The starting design was an antibody Fv directed at a PEP-CTERM system TPR-repeat lipoprotein from Alphaproteobacteria, possibly a single domain of that protein. All structures and binding effects described here were predicted by a model, and none is an experimental result.

Target: MSYGALTLLFDHQFEKALDWAERARDVPNCQYWATAHAVVALANLGRDKDLAKMVHNLMVEEPKFSRSFAKKKLFYLKRDDQMELYLAGLAKAGIPA

Starting design: VH: EVQLVQSGPELKKPGASVKVSCKASGYTFTEYLLNWVRQAPGQGLEWMGWISAFIRVPTYADDFKGRFVFSLDTSVSTAYLQISSLKAEDTAVYYCERPYDEDNWGQGTLVTVSS VL: DIQVTQSPSSLSASVGDRVTITCITSTDIFFDLNWYQQKPGKVPKLLISGAIVLEPGVPSRFSGSGSGTDFTLTISSLQPEDVATYYCLQDFSDPLTFGQGTKVEIK

Structure prediction before any mutation:
């Protein structure tokens, strides 16, 4: 899992988070988490064309991906504001509940 | 509250077909996926696959590709499992289950296939 | 496919005993393992999600531990109502895989 991108997301460093997530996507295994982090970054950056493409990639890589899926899998995010930021980004991107 | 109510037990002969329903309530049906899980008498749980009203394309575990078909009717918030060319080894309880965000199971549907 | 090996297949213990059940996976699945309880004639009930998270309403005598490939469900003090078959489920990747189950009985 790409923890570097998550740290940057929560520091509101969305350009750096996107860059980190995109590099992580080139590494085998769990590619869809890197894509999900990129979706959250792009949603916060307001880059709508790039966001739509990344959402498409995410749904191809993990068709089960949803906000409830993410909430359950990221249970270790202990701060409510961290979970709220992540889920809000996914909601803005149009990821289903 | 989330509820999954399944159709009643079925007694079928080999070669017949059956369609199990799973009616959902208490949530936005089109926003969540449903798993199908099988349990043969006295045996463990076996994941069959899933379907989502959002994606609408089902995924099947290898052992369930072919005779098993998942479908949805979003107008009545109902998922279906259809099994064709029934075999004796299809005798089992079939569950629908909504994972994540409060795991919920239907009550199960016993399908008995006997001569 | 990820293989899940659950042990033991069955156990018999006295009320008050500490009970442990293990699941070992063929590959690293992070924390993506769930524990279910199925009482005789009932539907499965989720006890533990994410290997370690106790679900609402589940008694505190239940706990989960482990990550990676080795996971444990513990019942700190077995009660009569805990007679059930317990299953782990990996939900790291499709196909989802249940352990074969552990039947827990009272002596």

Numbering is sequential along each chain. H: and L: mark the binder's heavy and light chains, and residues without a prefix belong to the target.

The Fv lay across a lysine-rich helix and nearby loops. On the helix, H:Y100 packed against S68, F69 and K72, L:E55 formed a salt bridge with K72, and L:D32 and L:D91 paired with K73. In the loop before it, K64 met H:L33, H:W50 and L:D94. In the loop after it, L:F31, L:I52 and L:V53 gathered around F75, and L:F30 touched Y76. H:E31, H:Y32 and H:F54 reached the C-terminal P96 and A97. Each variant was compared with its parent, the best design up to that point.

The first variant, L:D32E/L:V53E, altered the CDR-L1 partner of K73 and a CDR-L2 contact with F75. It was predicted to be neutral, and the parent was retained. L:E32 still paired with K73 and L:E53 still lay against F75, suggesting that both sites could accommodate glutamate.

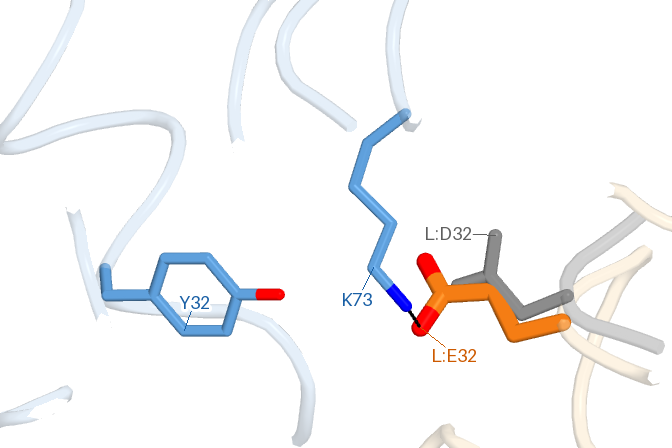
L:D32E beside target Y32 and K73, with the old side chain gray, the new one orange and target residues blue. Each close-up shows one of several predicted models, with close polar atoms joined by dashes; only those that persist from model to model count as bonds in the text.

H:S52N/H:D101E/L:G50S replaced residues that contributed little contact. H:S52 in CDR-H2 had no steady partner, H:D101 in CDR-H3 grazed S68 and K72, and L:G50 in CDR-L2 grazed F75. The combination was predicted to be beneficial and became the parent. H:N52 lightly touched P63, the longer H:E101 formed a salt bridge with K71, and L:S50 hydrogen-bonded to the K72 backbone while packing against F75. K72 also exchanged its salt bridge with L:E55 for one with L:D91 and gained a hydrogen bond from L:N34. This richer polar network may explain the gain, although no replacement could be credited alone.

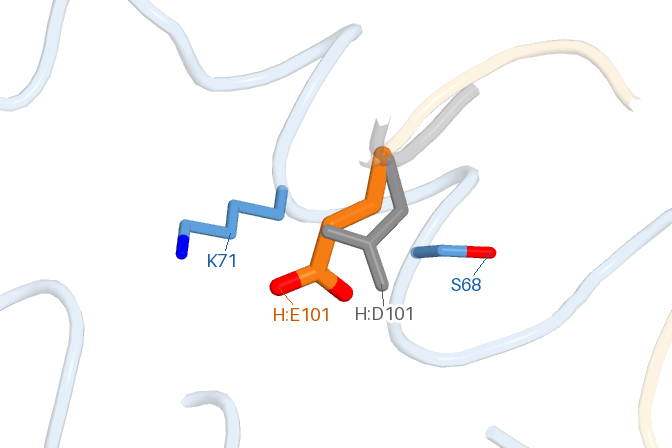
H:D101E with target S68 and K71.

In H:R56G/L:S50G, glycine replaced both a CDR-H2 arginine with no regular target contact and the serine that met K72 and F75. The prediction was strongly deleterious, and no reliable binding pose emerged. Loss of the serine hydroxyl and added loop flexibility were plausible causes. The starting design had docked with L:G50, however, so glycine there did not by itself preclude a pose.

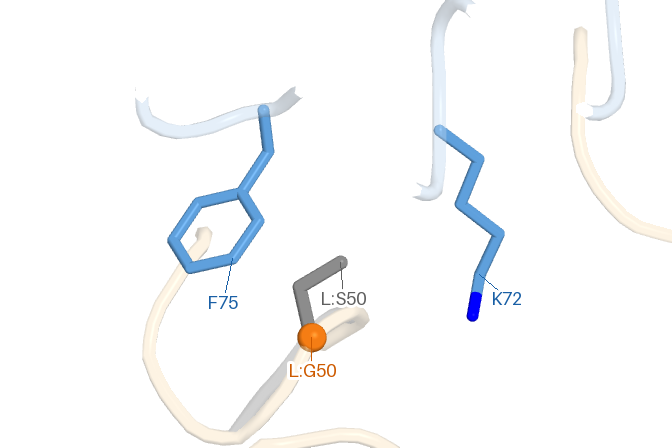
L:S50G overlaid on the parent's pose, with target K72 and F75.

H:E31F/H:Y100L changed the CDR-H1 glutamate that touched P96 and hydrogen-bonded to the A97 backbone, along with the tyrosine lying on S68, F69 and K72. This pair was predicted to be deleterious. H:F31 kept only packing against A97, whereas H:L100 retained the tyrosine's partners. The cost may have come from the missing hydrogen bond or from leucine covering the helix less fully than an aromatic ring.

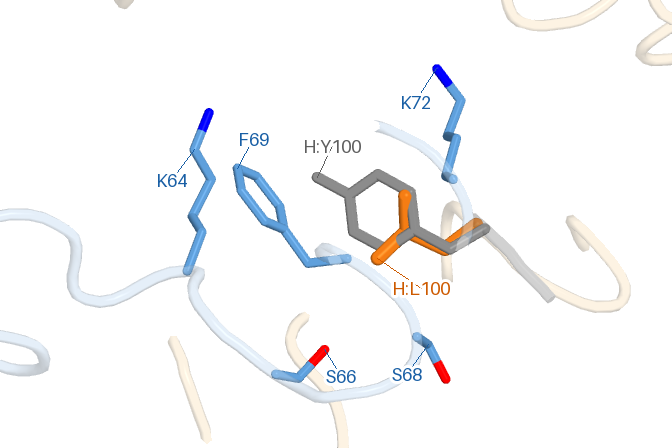
H:Y100L with target K64, S68, F69 and K72.

L:F31D/L:D94Y exchanged the CDR-L1 ring on F75 for an acid, and the CDR-L3 acid paired with K64 for a ring. A strongly deleterious effect was predicted, and the Fv could not be placed with confidence. Aspartate is a poor partner for a nonpolar face and tyrosine cannot balance a lysine's charge, so either could have contributed.

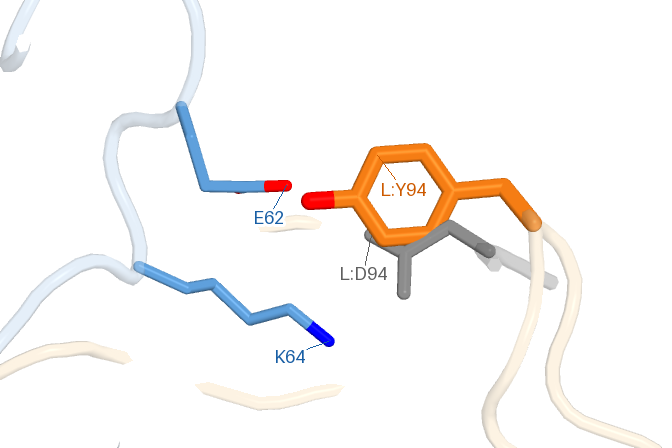
L:D94Y superimposed on the parent's pose, near target E62 and K64.

H:E31S/H:L33D/L:D91W involved the contacts with P96 and A97, the leucine against K64, and the CDR-L3 aspartate that paired with K72 and K73. It was predicted to be strongly deleterious and gave no dependable pose. Tryptophan removed a negative charge shared by neighboring lysines and added considerable bulk, a likely liability, though the heavy-chain replacements could also have mattered.

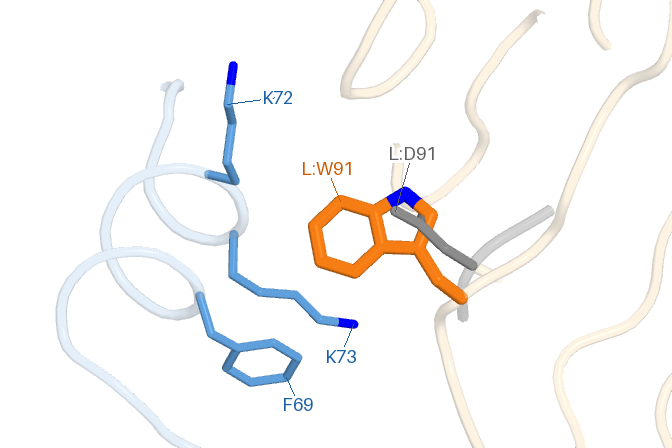
L:D91W with target F69, K72 and K73.

L:S50G/L:D94S shortened the serine at K72 and F75 and neutralized the aspartate at K64. The predicted effect was strongly deleterious, with the binding mode left unresolved. Serine is small and uncharged, so a weaker attraction to K64 may have compounded the loss of the hydroxyl beside K72.

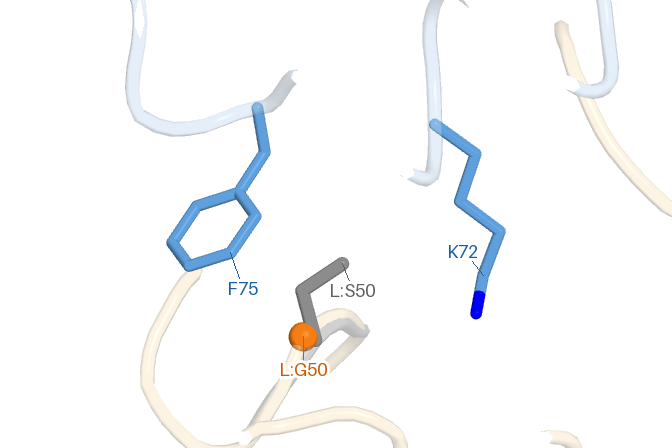
L:S50G laid over the parent's pose, with target K72 and F75.

All the residues replaced in L:F31Y/L:S50G/L:I52S had packed against F75, and L:S50 had also bonded to the K72 backbone. Together the replacements were predicted to be strongly deleterious, leaving no credible pose. Although tyrosine preserved a ring, glycine and serine offered less nonpolar surface and probably stripped some of the cover from F75.

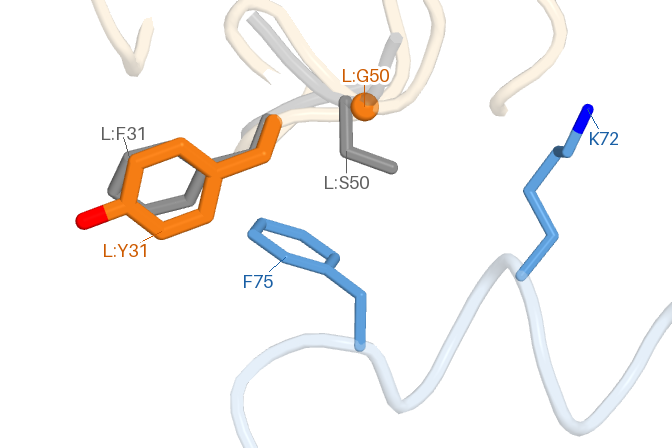
L:S50G and L:F31Y with target K72 and F75.

L:F30G/L:I52F/L:V53I removed the CDR-L1 ring that touched Y76 and enlarged the CDR-L2 residues resting on F75. This variant was predicted to be deleterious. L:G30 had no lasting target contact, while L:F52 and L:I53 remained against F75. Extra bulk there apparently did not compensate for releasing Y76, and may have been unfavorable itself.

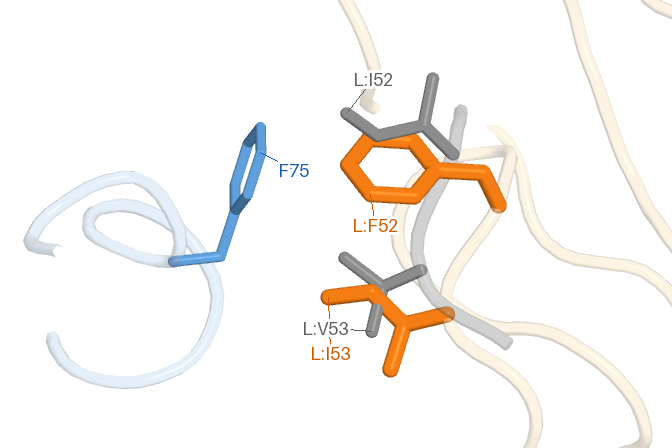
L:I52F and L:V53I around target F75.

L:F31A/L:D94Y again addressed the ring on F75 and the acid at K64, this time with alanine at L:31. It was predicted to be strongly deleterious, and its placement was uncertain. An unwelcome charge beside F75 could not account for this result, which pointed instead to the missing ring, the tyrosine at L:94, or both.

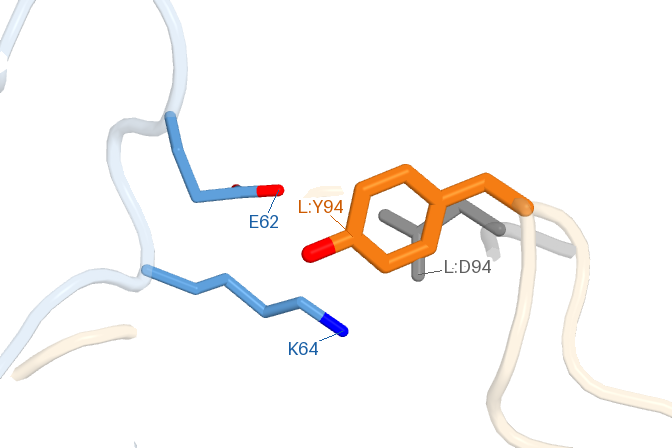
L:D94Y overlaid on the parent's pose, beside target E62 and K64.

H:Y32R/L:F31V replaced the CDR-H1 aromatic residues of the heavy chain's A97 contact and the light chain's equivalent CDR-L1 contact with F75. The predicted outcome was deleterious. H:R32 hydrogen-bonded to S68 instead, and L:V31 still touched F75. Elsewhere, H:E101 packed against S68 and K71 and L:E55 regained K72, but the H:E31–A97 and L:N34–K72 hydrogen bonds and the L:F30–Y76 contact disappeared. The Fv seemed to have shifted, giving up more than it gained.

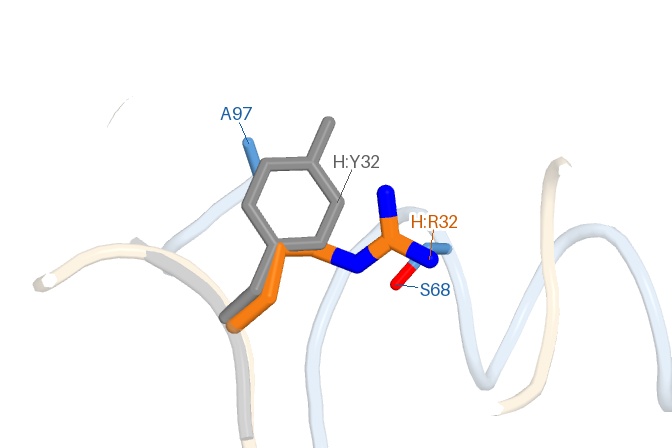
H:Y32R with target S68 and A97.

L:D91E/L:L96E, both in CDR-L3, lengthened the acid paired with K72 and K73 and replaced a leucine that only brushed K64. It was predicted to be beneficial and was carried forward. L:E91 kept the salt bridges and the backbone hydrogen bond with K73, while L:E96 joined L:D94 in pairing with K64. The added charge partner was the most visible explanation, although the longer reach of L:E91 may also have helped.

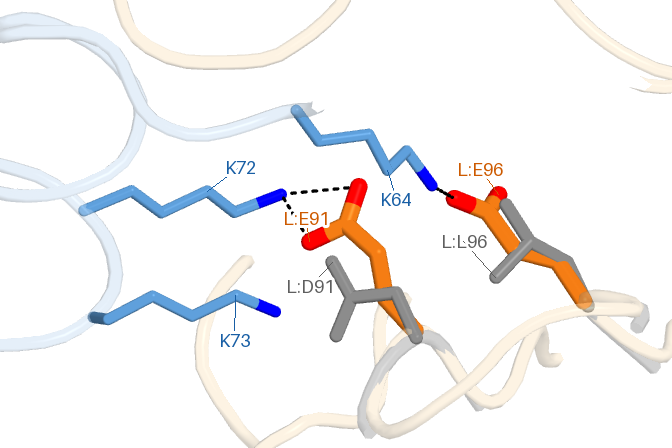
L:D91E and L:L96E with target K64, K72 and K73.

H:E101D/L:S50G/L:D94E shortened the acid paired with K71, removed the serine at K72 and F75, and lengthened an acid at K64. The set was predicted to be strongly deleterious, and no trustworthy pose was found. Every charge had been conserved, which implicated side-chain reach, the lost hydroxyl, or both.

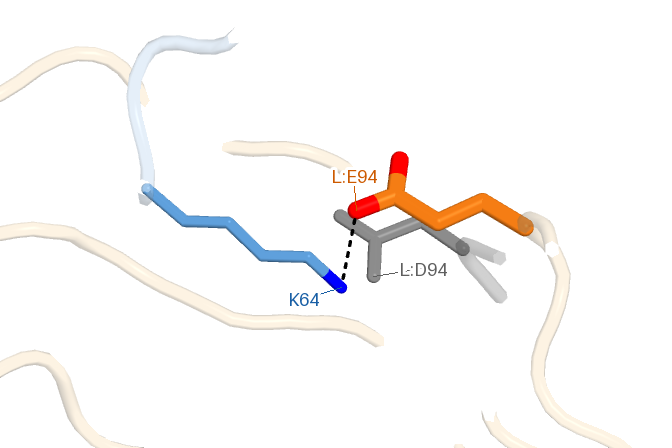
L:D94E with target K64.

H:I55D/H:P58L/L:I52V altered a CDR-H2 isoleucine lying on M59 and P63, a nearby proline with no steady target contact, and an isoleucine on F75. A beneficial effect was predicted, and this variant became the parent. Neither H:D55 nor H:L58 engaged the target consistently, L:V52 only skimmed F75, and H:F54 lost its contact with M59. The contacts did not explain the improvement. Added negative charge facing a basic site or a change in loop shape remained possibilities.

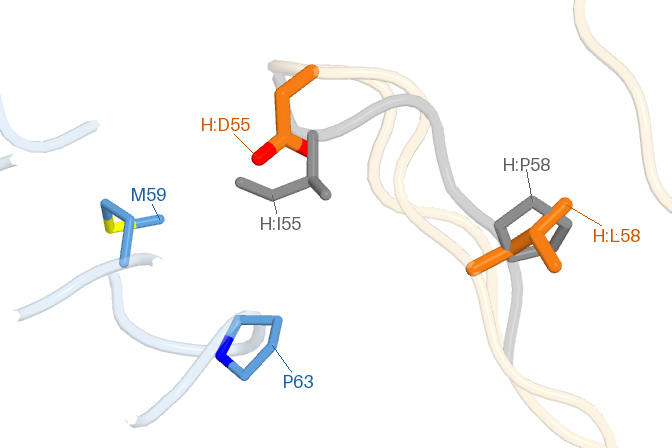
H:I55D and H:P58L with target M59 and P63.

H:Y32H/H:L33G/L:N34Y changed the residues packed against A97 and K64, together with the CDR-L1 asparagine hydrogen-bonded to K72. It was predicted to be strongly deleterious and could not be docked reliably. Glycine may have left a gap beside K64, and tyrosine may have crowded the polar network around K72.

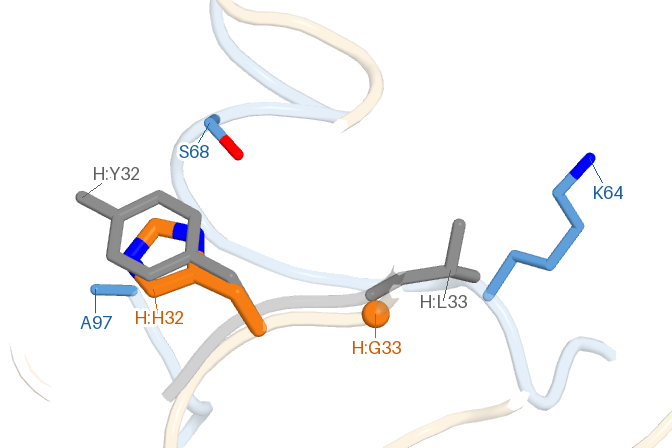
H:Y32H and H:L33G with target K64, S68 and A97.

L:V52F/L:E91D/L:D94E enlarged the valine at the edge of F75, shortened the acid at K72 and K73, and lengthened an acid at K64. The prediction was strongly deleterious. L:F52 made no steady contact, yet both acids kept their salt bridges, and H:E101 gained one with K71. These contacts did not account for so large a decline, though they suggested that charge pairing alone did not ensure a good fit.

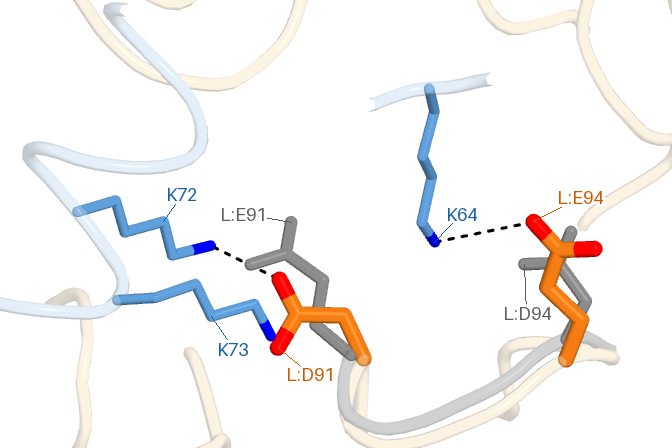
L:E91D and L:D94E with target K64, K72 and K73.

H:Y100R/L:S50K placed basic residues at the tyrosine covering S68, F69 and K72 and at the serine contacting K72 and F75. This was predicted to be strongly deleterious, with no convincing pose. Both long, positive side chains would have lain near K72, making repulsion and crowding likely causes.

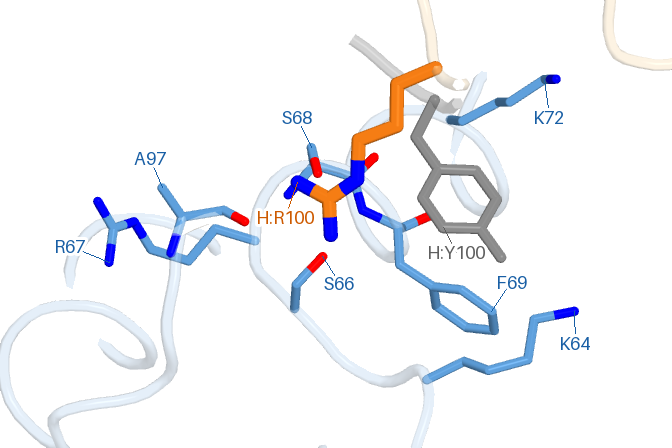
H:Y100R superimposed on the parent's pose, with target K64, S68, F69 and K72.

The best design overall was the H:I55D/H:P58L/L:I52V variant, which also inherited H:S52N/H:D101E/L:G50S and L:D91E/L:L96E. It was predicted to be far better than the starting design, with moderate confidence in the modelled interface. In this design H:N52 hydrogen-bonded to the P63 backbone, while the H:E101–K71 salt bridge was no longer a steady contact.

Final design: VH: EVQLVQSGPELKKPGASVKVSCKASGYTFTEYLLNWVRQAPGQGLEWMGWINAFDRVLTYADDFKGRFVFSLDTSVSTAYLQISSLKAEDTAVYYCERPYEEDNWGQGTLVTVSS VL: DIQVTQSPSSLSASVGDRVTITCITSTDIFFDLNWYQQKPGKVPKLLISSAVVLEPGVPSRFSGSGSGTDFTLTISSLQPEDVATYYCLQEFSDPETFGQGTKVEIK

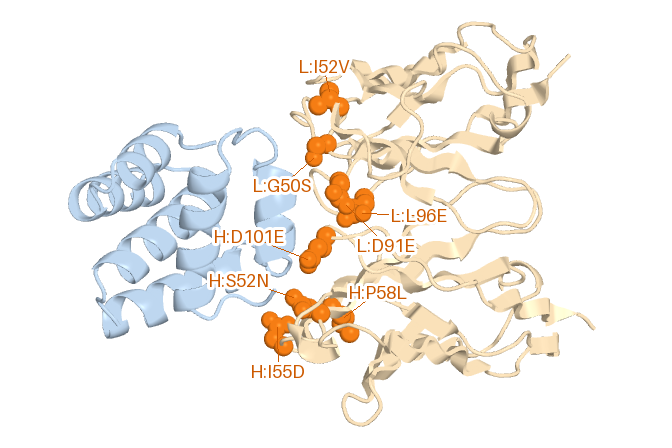
The final complex, with the target pale blue, the binder pale orange and side chains that differ from the start as orange spheres.

Overall, the predictions favored a binder that met the target's lysines with acids: L:D94 and L:E96 at K64, L:E91 at K72 and K73, and aspartate or glutamate at L:32 for K73. They also favored small polar residues near K72, namely L:S50 and L:N34, and hydrogen bonds to exposed backbone from H:N52 and H:E31. Around this polar center, the preferred designs kept aromatic side chains, with H:Y100 on the helix, L:F31 on F75, L:F30 on Y76 and H:Y32 on A97, while H:L33 and H:W50 packed against K64. Contact with M59 appeared dispensable, and L:53 tolerated a charge.

The predictions disfavored basic or bulky replacements around K72, loss of the aromatic contacts, and phenylalanine at L:52. Every variant that returned L:S50 to glycine or replaced L:D94, even with glutamate, was predicted to be strongly deleterious. Because replacements were always made in groups, these preferences describe the combinations tested more firmly than any single residue.